An antibody Fv against a LysR-type helix-turn-helix protein

The target is an HTH lysR-type domain-containing protein from Alphaproteobacteria, and the sequence used here may be just one domain of it. The site is mostly helical, formed by a long helix in the second half of the chain and the end of a helix near the N-terminus.

Target sequence: MQIRHLSFFVTLAQEKHFGRAARACGVSQPTLSSAIQKLEKDLDAQLIERGQSFRGLTTDGIKVLAWGKRILDNYDLLRADLRVTCSDRKVRQRSGIQSGPLSQDHVKSPEL

Starting Fv, heavy and light chains: VH: EVQLVQSGAEVKKPGESLKISCKGSGYTFTSLAVHWVRQAPGQRLEWMGSIITNIGKPAYNQKFKDRFVFSLDTSVSTAYLQISSLKAEDTAVYYCARELTPTDDYWGQGTTVTVSS VL: DIQMTQSPSSVSASVGDRVTITCSASQGSKIWPNWYQQKPGKAPKLLIYHGDILHSGVPSRFSGSGSGTDFTLTISSLQPEDFATYYCQYDKNYRWTFGGGTKLEIK

Backbone model:
Amino acid sequence: MQIRHLSFFVTLAQEKHFGRAARACGVSQPTLSSAIQKLEKDLDAQLIERGQSFRGLTTDGIKVLAWGKRILDNYDLLRADLRVTCSDRKVRQRSGIQSGPLSQDHVKSPEL
Amino acid sequence: EVQLVQSGAEVKKPGESLKISCKGSGYTFTSLAVHWVRQAPGQRLEWMGSIITNIGKPAYNQKFKDRFVFSLDTSVSTAYLQISSLKAEDTAVYYCARELTPTDDYWGQGTTVTVSS
Amino acid sequence: DIQMTQSPSSVSASVGDRVTITCSASQGSKIWPNWYQQKPGKAPKLLIYHGDILHSGVPSRFSGSGSGTDFTLTISSLQPEDFATYYCQYDKNYRWTFGGGTKLEIK
């Protein structure tokens, strides 16, 4: 399971539209759809209601949204904590992961 | 059955200290963070901060960083809020709440604190 | 930090009325707020998770919606038990931000 795919799913759940979610993630719609399918395979669960367009979340999708938000928050906090000790190595290549809900130098909780 | 049970009401004088307990049961205590929320009489809810229970790392609302300390005793599944140098403005109900999950919303019953001379 | 501005601060309404409460975030986020109900002397209870997901056991007359920075809680037909205070709450990185609350009173 990739953190990037979880981030794309959370964005899809909020945008409720594949096209808008893809734009918000900075990827093509086929890339978003493929990432969601891979996430579903990795979790052995259907997360979205099947249809020609976005039709909402399954019961498992609601669970993954809530737990996924916790995982993404912990990932942000991990990266923020390490940034202080890795400042000399901060010459960063462009991340392949769209930084939507998880991105950036989030330092709202400096005491983590 | 999940429960968060808080210690009883406190009546204190300015300058004193107190320690409120919040005991979690019916779940793995170290799996979910605990939040502290204050509500003065007739006032809105104020988030005071949280503590990540598996690592003991607190995060404070800036307003509450000076006299308020969060701590844990994981051997008894209990979170603590310690308030020092009490002021009349600390008169409030203090809640603990477990980190929200998709199926579960659990709050302690609240601890009423009255600070008066 | 995100601030949540909630309006109105109070509403007087009658049983059967439709009530709308709004909550505006100070900046955009992909994480939509929760909604809570609080009755006097009681801890808050979750109504709506993540903007529009109805919490288990909450009556269907409650609904949430929103876009961008503006979010809405709607009660389609007030019941006597709905007179309470309502809060929106932003939840990110183990930090919570409550709106100022909306007190719903009987007219």

Residues are numbered sequentially along each chain, without an antibody numbering scheme. Binder residues are marked heavy or light, and all others belong to the target. Every structure and binding effect here is a computed prediction, with no experimental measurement behind it.

In the starting model, CDR-L1 lies against Q14, E15 and K16. CDR-L2 and the adjoining framework cover I62, L65 and A66, the heavy chain meets K63, A66, W67 and R70, and CDR-L3 follows the long helix from K69 to L77. Each variant makes one substitution in the running best and is compared with it.

Heavy N54Y is predicted to be binding-neutral. The CDR-H2 asparagine has no steady contact, whereas the longer tyrosine reaches N74 and hydrogen bonds to it. The pose shifts, and light D91 is no longer close to the like-charged D73. Both changes look helpful, yet they bring no net benefit, and the starting design remains the running best.

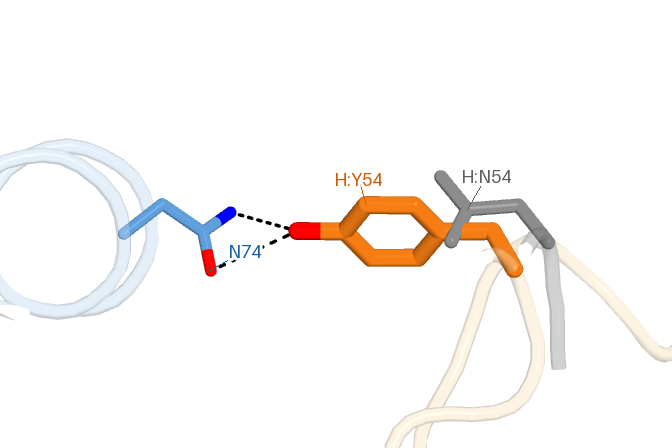
Heavy N54Y beside N74, with the old side chain in gray, the new one in orange and target residues in blue. Dashes in these pictures mark polar contacts in a single prediction; the text goes by what most predictions agree on, which may be fewer bonds.

Scoring light K30N suggests better binding to the target. In CDR-L1, the lysine forms a salt bridge with E15 and a backbone hydrogen bond to Q14, which the asparagine exchanges for a hydrogen bond to E15. Elsewhere, light K92 loses its salt bridge with D76, and the close approach of light D91 to D73 disappears. A short, neutral amide may suit this edge better than a flexible lysine, although the contacts alone do not account for the gain. This variant becomes the running best.

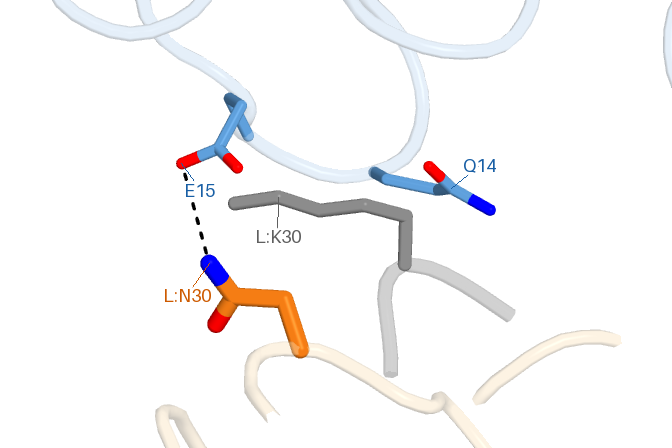
Light K30N with Q14 and E15, the old binder laid onto the new pose.

Our model estimates that heavy K57E sharply diminishes binding. The CDR-H2 lysine has no steady contact at this stage, yet with glutamate the complex cannot be placed reliably. The position lies near the target's C-terminal tail, so repulsion from E111 is possible, but no lost contact explains the result. The lysine stays.

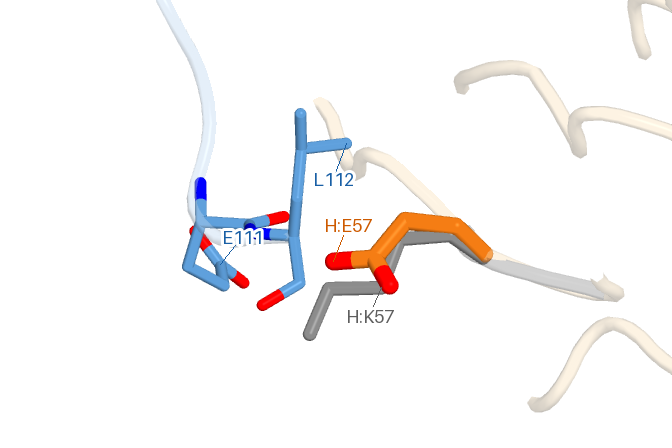
Heavy K57E laid onto the earlier design's pose, near E111 and L112.

Light K92I is a large predicted loss for binding. This CDR-L3 lysine forms a salt bridge with D73, and the isoleucine variant has no dependable pose. A branched hydrocarbon cannot pair with a carboxylate, so the substitution probably leaves an acidic patch without its partner. It is discarded.

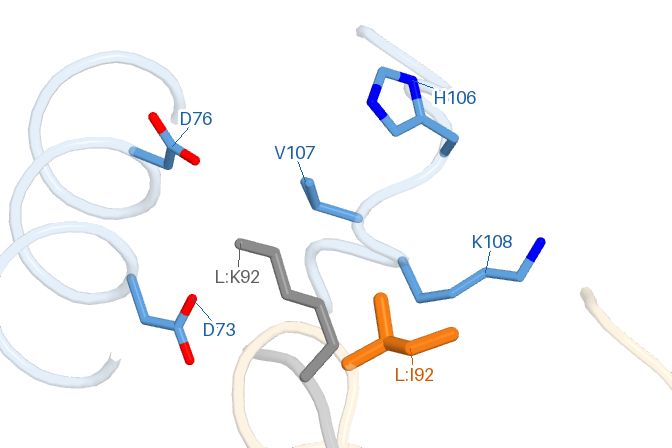
Light K92I laid onto the earlier design's pose, with D73, D76 and H106 to K108.

Scoring light Y94K suggests much poorer binding. The tyrosine, also in CDR-L3, rests against N74 and L77 and hydrogen bonds to N74. With lysine, the model settles on no convincing arrangement. Lysine lacks the broad ring and would bring a positive charge near R70, either of which could matter. The tyrosine is kept.

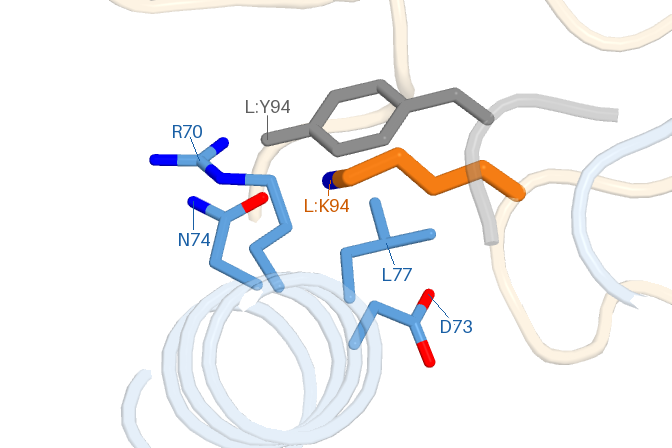
Light Y94K with R70, D73, N74 and L77.

Our model estimates that light Y94I also greatly weakens binding. The tyrosine's contacts with N74 and L77 again give way to an uncertain pose. Isoleucine is hydrophobic and uncharged, so unwanted charge cannot be the common explanation. More likely, this position needs the reach of the flat ring, its hydroxyl, or both. The running best is unchanged.

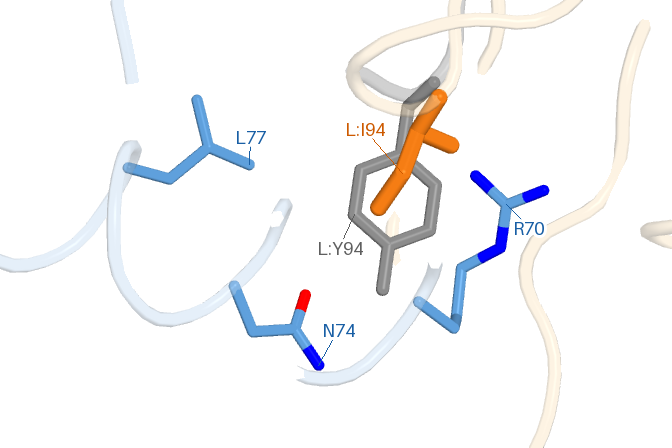
Light Y94I laid onto the earlier design's pose, with R70, N74 and L77.

Light N93Y is a predicted gain for binding. The CDR-L3 asparagine contributes only a backbone hydrogen bond to D73. Tyrosine keeps that bond, lies across D73, D76 and L77, touches S109 and P110 in the tail, and hydrogen bonds to D76. As the pose shifts, light Y49 gains a hydrogen bond to K69 and heavy P102 leaves A66. The ring probably helps by covering helix surface that asparagine leaves unused, while still offering the aspartate a polar partner. The substitution is carried forward.

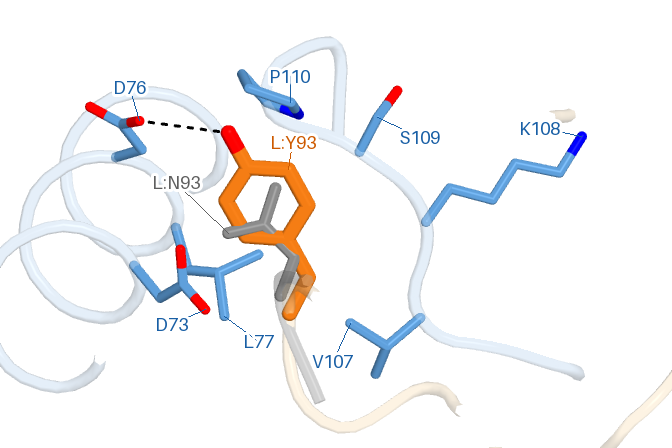
Light N93Y with D73, D76, L77 and tail residues V107 to P110.

Scoring heavy P102W points to far poorer binding. The CDR-H3 proline sits against W67, and no reliable pose emerges with tryptophan. The indole may be too large for the space beside the helix, and removing proline may also loosen the loop. The proline is retained.

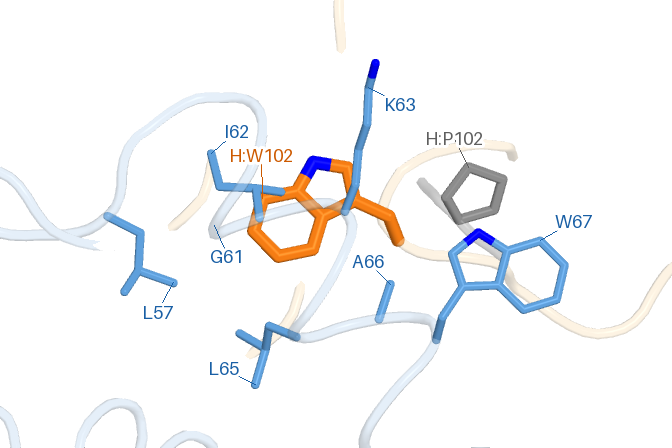
Heavy P102W laid onto the earlier design's pose, with target residues including K63, A66 and W67.

Our model estimates that light H50R diminishes binding. In CDR-L2, the histidine contacts L65 and hydrogen bonds to K69. Arginine lies along K69, makes a backbone hydrogen bond to it and forms a salt bridge with D73, but does so in a different pose and without the L65 contact. The new ion pair apparently cannot make up for the fit of the compact ring, and histidine stays.

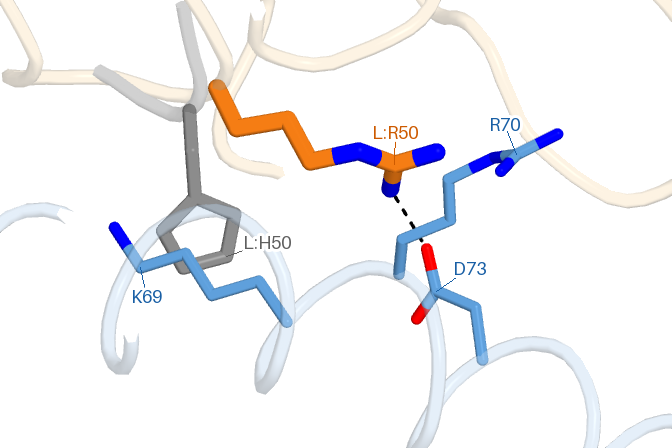
Light H50R with K69, R70 and D73, the old binder laid onto the new pose.

Light R95N is a large loss for predicted binding. This CDR-L3 arginine leans against V107 in the tail, and the asparagine variant cannot be docked with confidence. That modest contact hardly explains so large an effect. Arginine may also support the loop, or offer useful charge near the acidic part of the helix. The substitution is dropped.

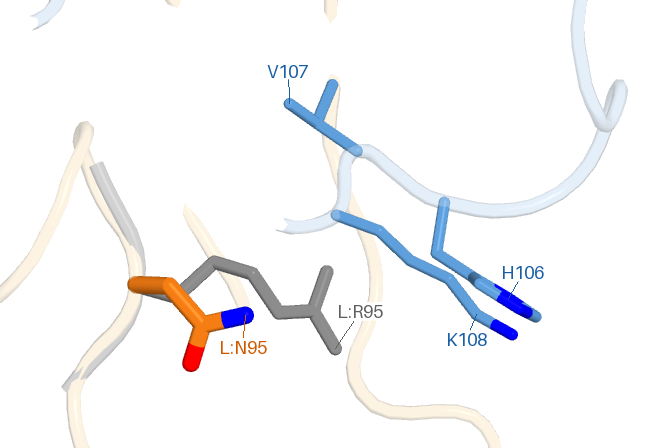
Light R95N laid onto the earlier design's pose, with H106, V107 and K108.

Scoring light K92Y suggests much weaker binding. The lysine both lies against D73 and pairs with its charge, while tyrosine leaves the pose unresolved. Since an aliphatic and an aromatic replacement fare equally badly, the simplest inference is that this position needs its positive charge. The lysine remains.

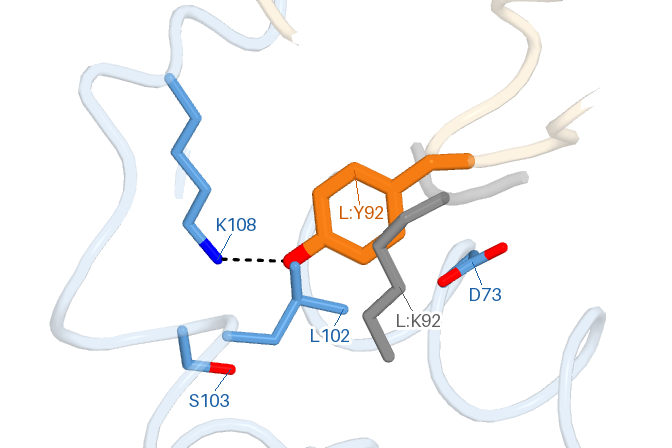
Light K92Y with D73, L102, S103 and K108.

Our model estimates that heavy T101S boosts binding. The CDR-H3 threonine rests on W67, which serine only grazes. The pose shifts, and heavy P102 also loses its contact with W67. The contacts give no explanation for the gain, though removing a methyl group may let the rest of the Fv settle more comfortably. This variant is the new running best.

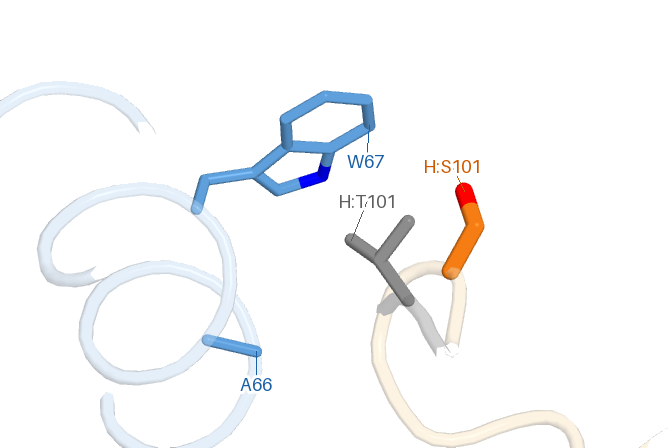
Heavy T101S beside A66 and W67.

Light N30H is a predicted loss for binding. The asparagine by now lies against Q14 as well as hydrogen bonding to E15, whereas histidine merely brushes Q14. In the shifted pose, light H50 loses a hydrogen bond to the A13 backbone and light K92 no longer rests against D73. With both lysine and histidine doing less well here, a compact amide seems the better fit, and it is kept.

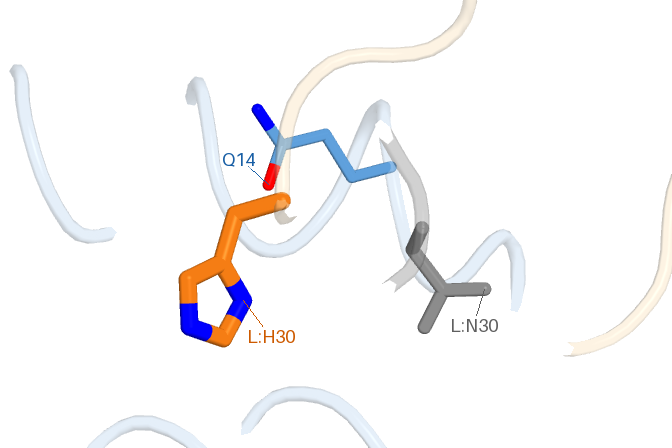
Light N30H beside Q14, the old binder laid onto the new pose.

Scoring heavy P58A suggests essentially unchanged binding. The CDR-H2 proline has no persistent contact, and alanine makes only glancing ones with S109 and L112. The pose shifts and heavy L100 gains a backbone hydrogen bond to R70, to no clear advantage. This peripheral position appears to accept either residue, and the running best stands.

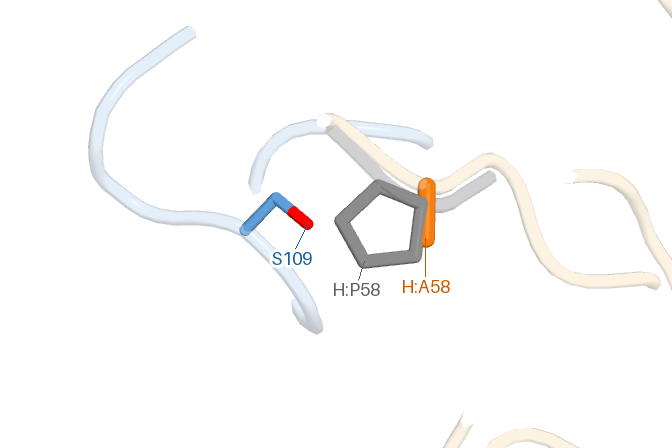
Heavy P58A near S109, the old binder laid onto the new pose.

Our model estimates that light Y93K reduces binding. Lysine preserves the backbone hydrogen bond to D73 and still lies against D73 and D76, but the pose shifts, and the tyrosine's L77 contact and hydrogen bond to D76 are lost. No salt bridge forms despite the neighbouring aspartates. Like the earlier asparagine, lysine probably covers this surface less well than tyrosine, which stays.

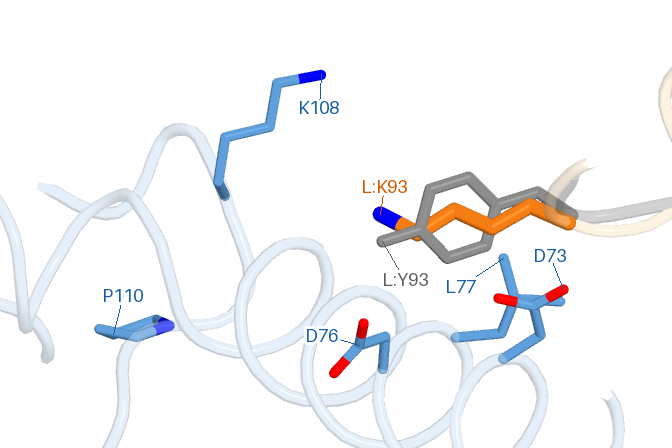
Light Y93K with D73, D76, L77, K108 and P110.

Light D91E is binding-neutral in the model. This CDR-L3 aspartate, paired with K69 at the start, now forms a salt bridge with R70. The longer glutamate holds no steady contact, while heavy L100 gains a backbone hydrogen bond to R70. Either the changes offset each other or the salt bridge contributes little. The substitution is not carried forward.

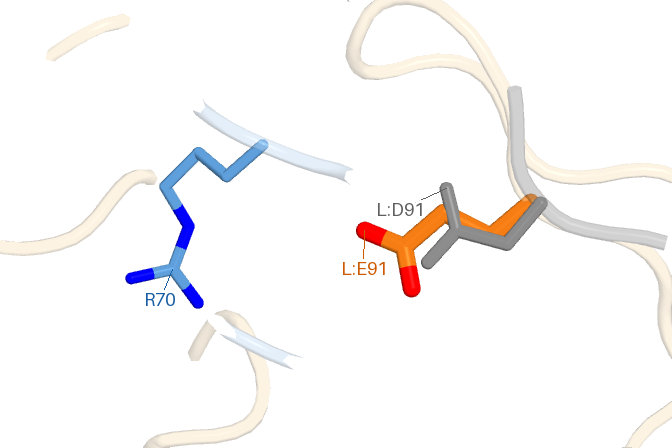
Light D91E beside R70.

The best design overall carries light K30N, light N93Y and heavy T101S. Its predicted binding is far better than that of the starting Fv, and its interface is modelled with confidence.

Final Fv: VH: EVQLVQSGAEVKKPGESLKISCKGSGYTFTSLAVHWVRQAPGQRLEWMGSIITNIGKPAYNQKFKDRFVFSLDTSVSTAYLQISSLKAEDTAVYYCARELSPTDDYWGQGTTVTVSS VL: DIQMTQSPSSVSASVGDRVTITCSASQGSNIWPNWYQQKPGKAPKLLIYHGDILHSGVPSRFSGSGSGTDFTLTISSLQPEDFATYYCQYDKYYRWTFGGGTKLEIK

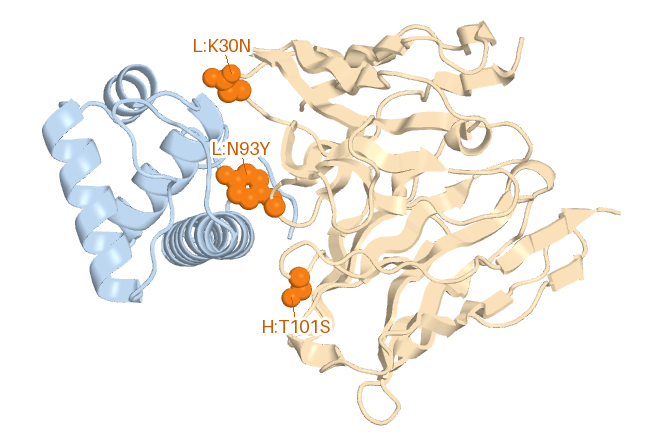
The whole final complex, with the target in pale blue, the binder in pale orange and side chains that differ from the start as orange spheres.

The predictions favor a binder whose light chain carries most of the interface. CDR-L3 does best with a positive charge at light 92 for D73, followed by tyrosines at light 93 and 94 that cover the helix around L77 and hydrogen bond to D76 and N74. Near Q14 and E15, the preference is for a small amide at light 30, and a compact histidine at light 50 suits the space among A13, L65 and K69. Light W32 on Q14 and K16, light Y49 on L65, A66 and K69, light D52 with K16, light I53 on I62 and heavy E99 with R70 complete the main contacts, though none is tested by substitution.

In CDR-H3, the predictions favor small residues, with serine at heavy 101 and proline at heavy 102 against K63. They also favor keeping heavy K57 and light R95, whose modest contacts with the tail understate their apparent importance. Heavy 54, heavy 58 and light 91 tolerate the changes tried. The things to avoid are bulk at heavy 102, an acid at heavy 57, loss of the charge at light 92 or 95, and replacement of either CDR-L3 tyrosine at the interface. An added salt bridge or hydrogen bond does not by itself improve predicted binding, particularly when the pose has to move to make it.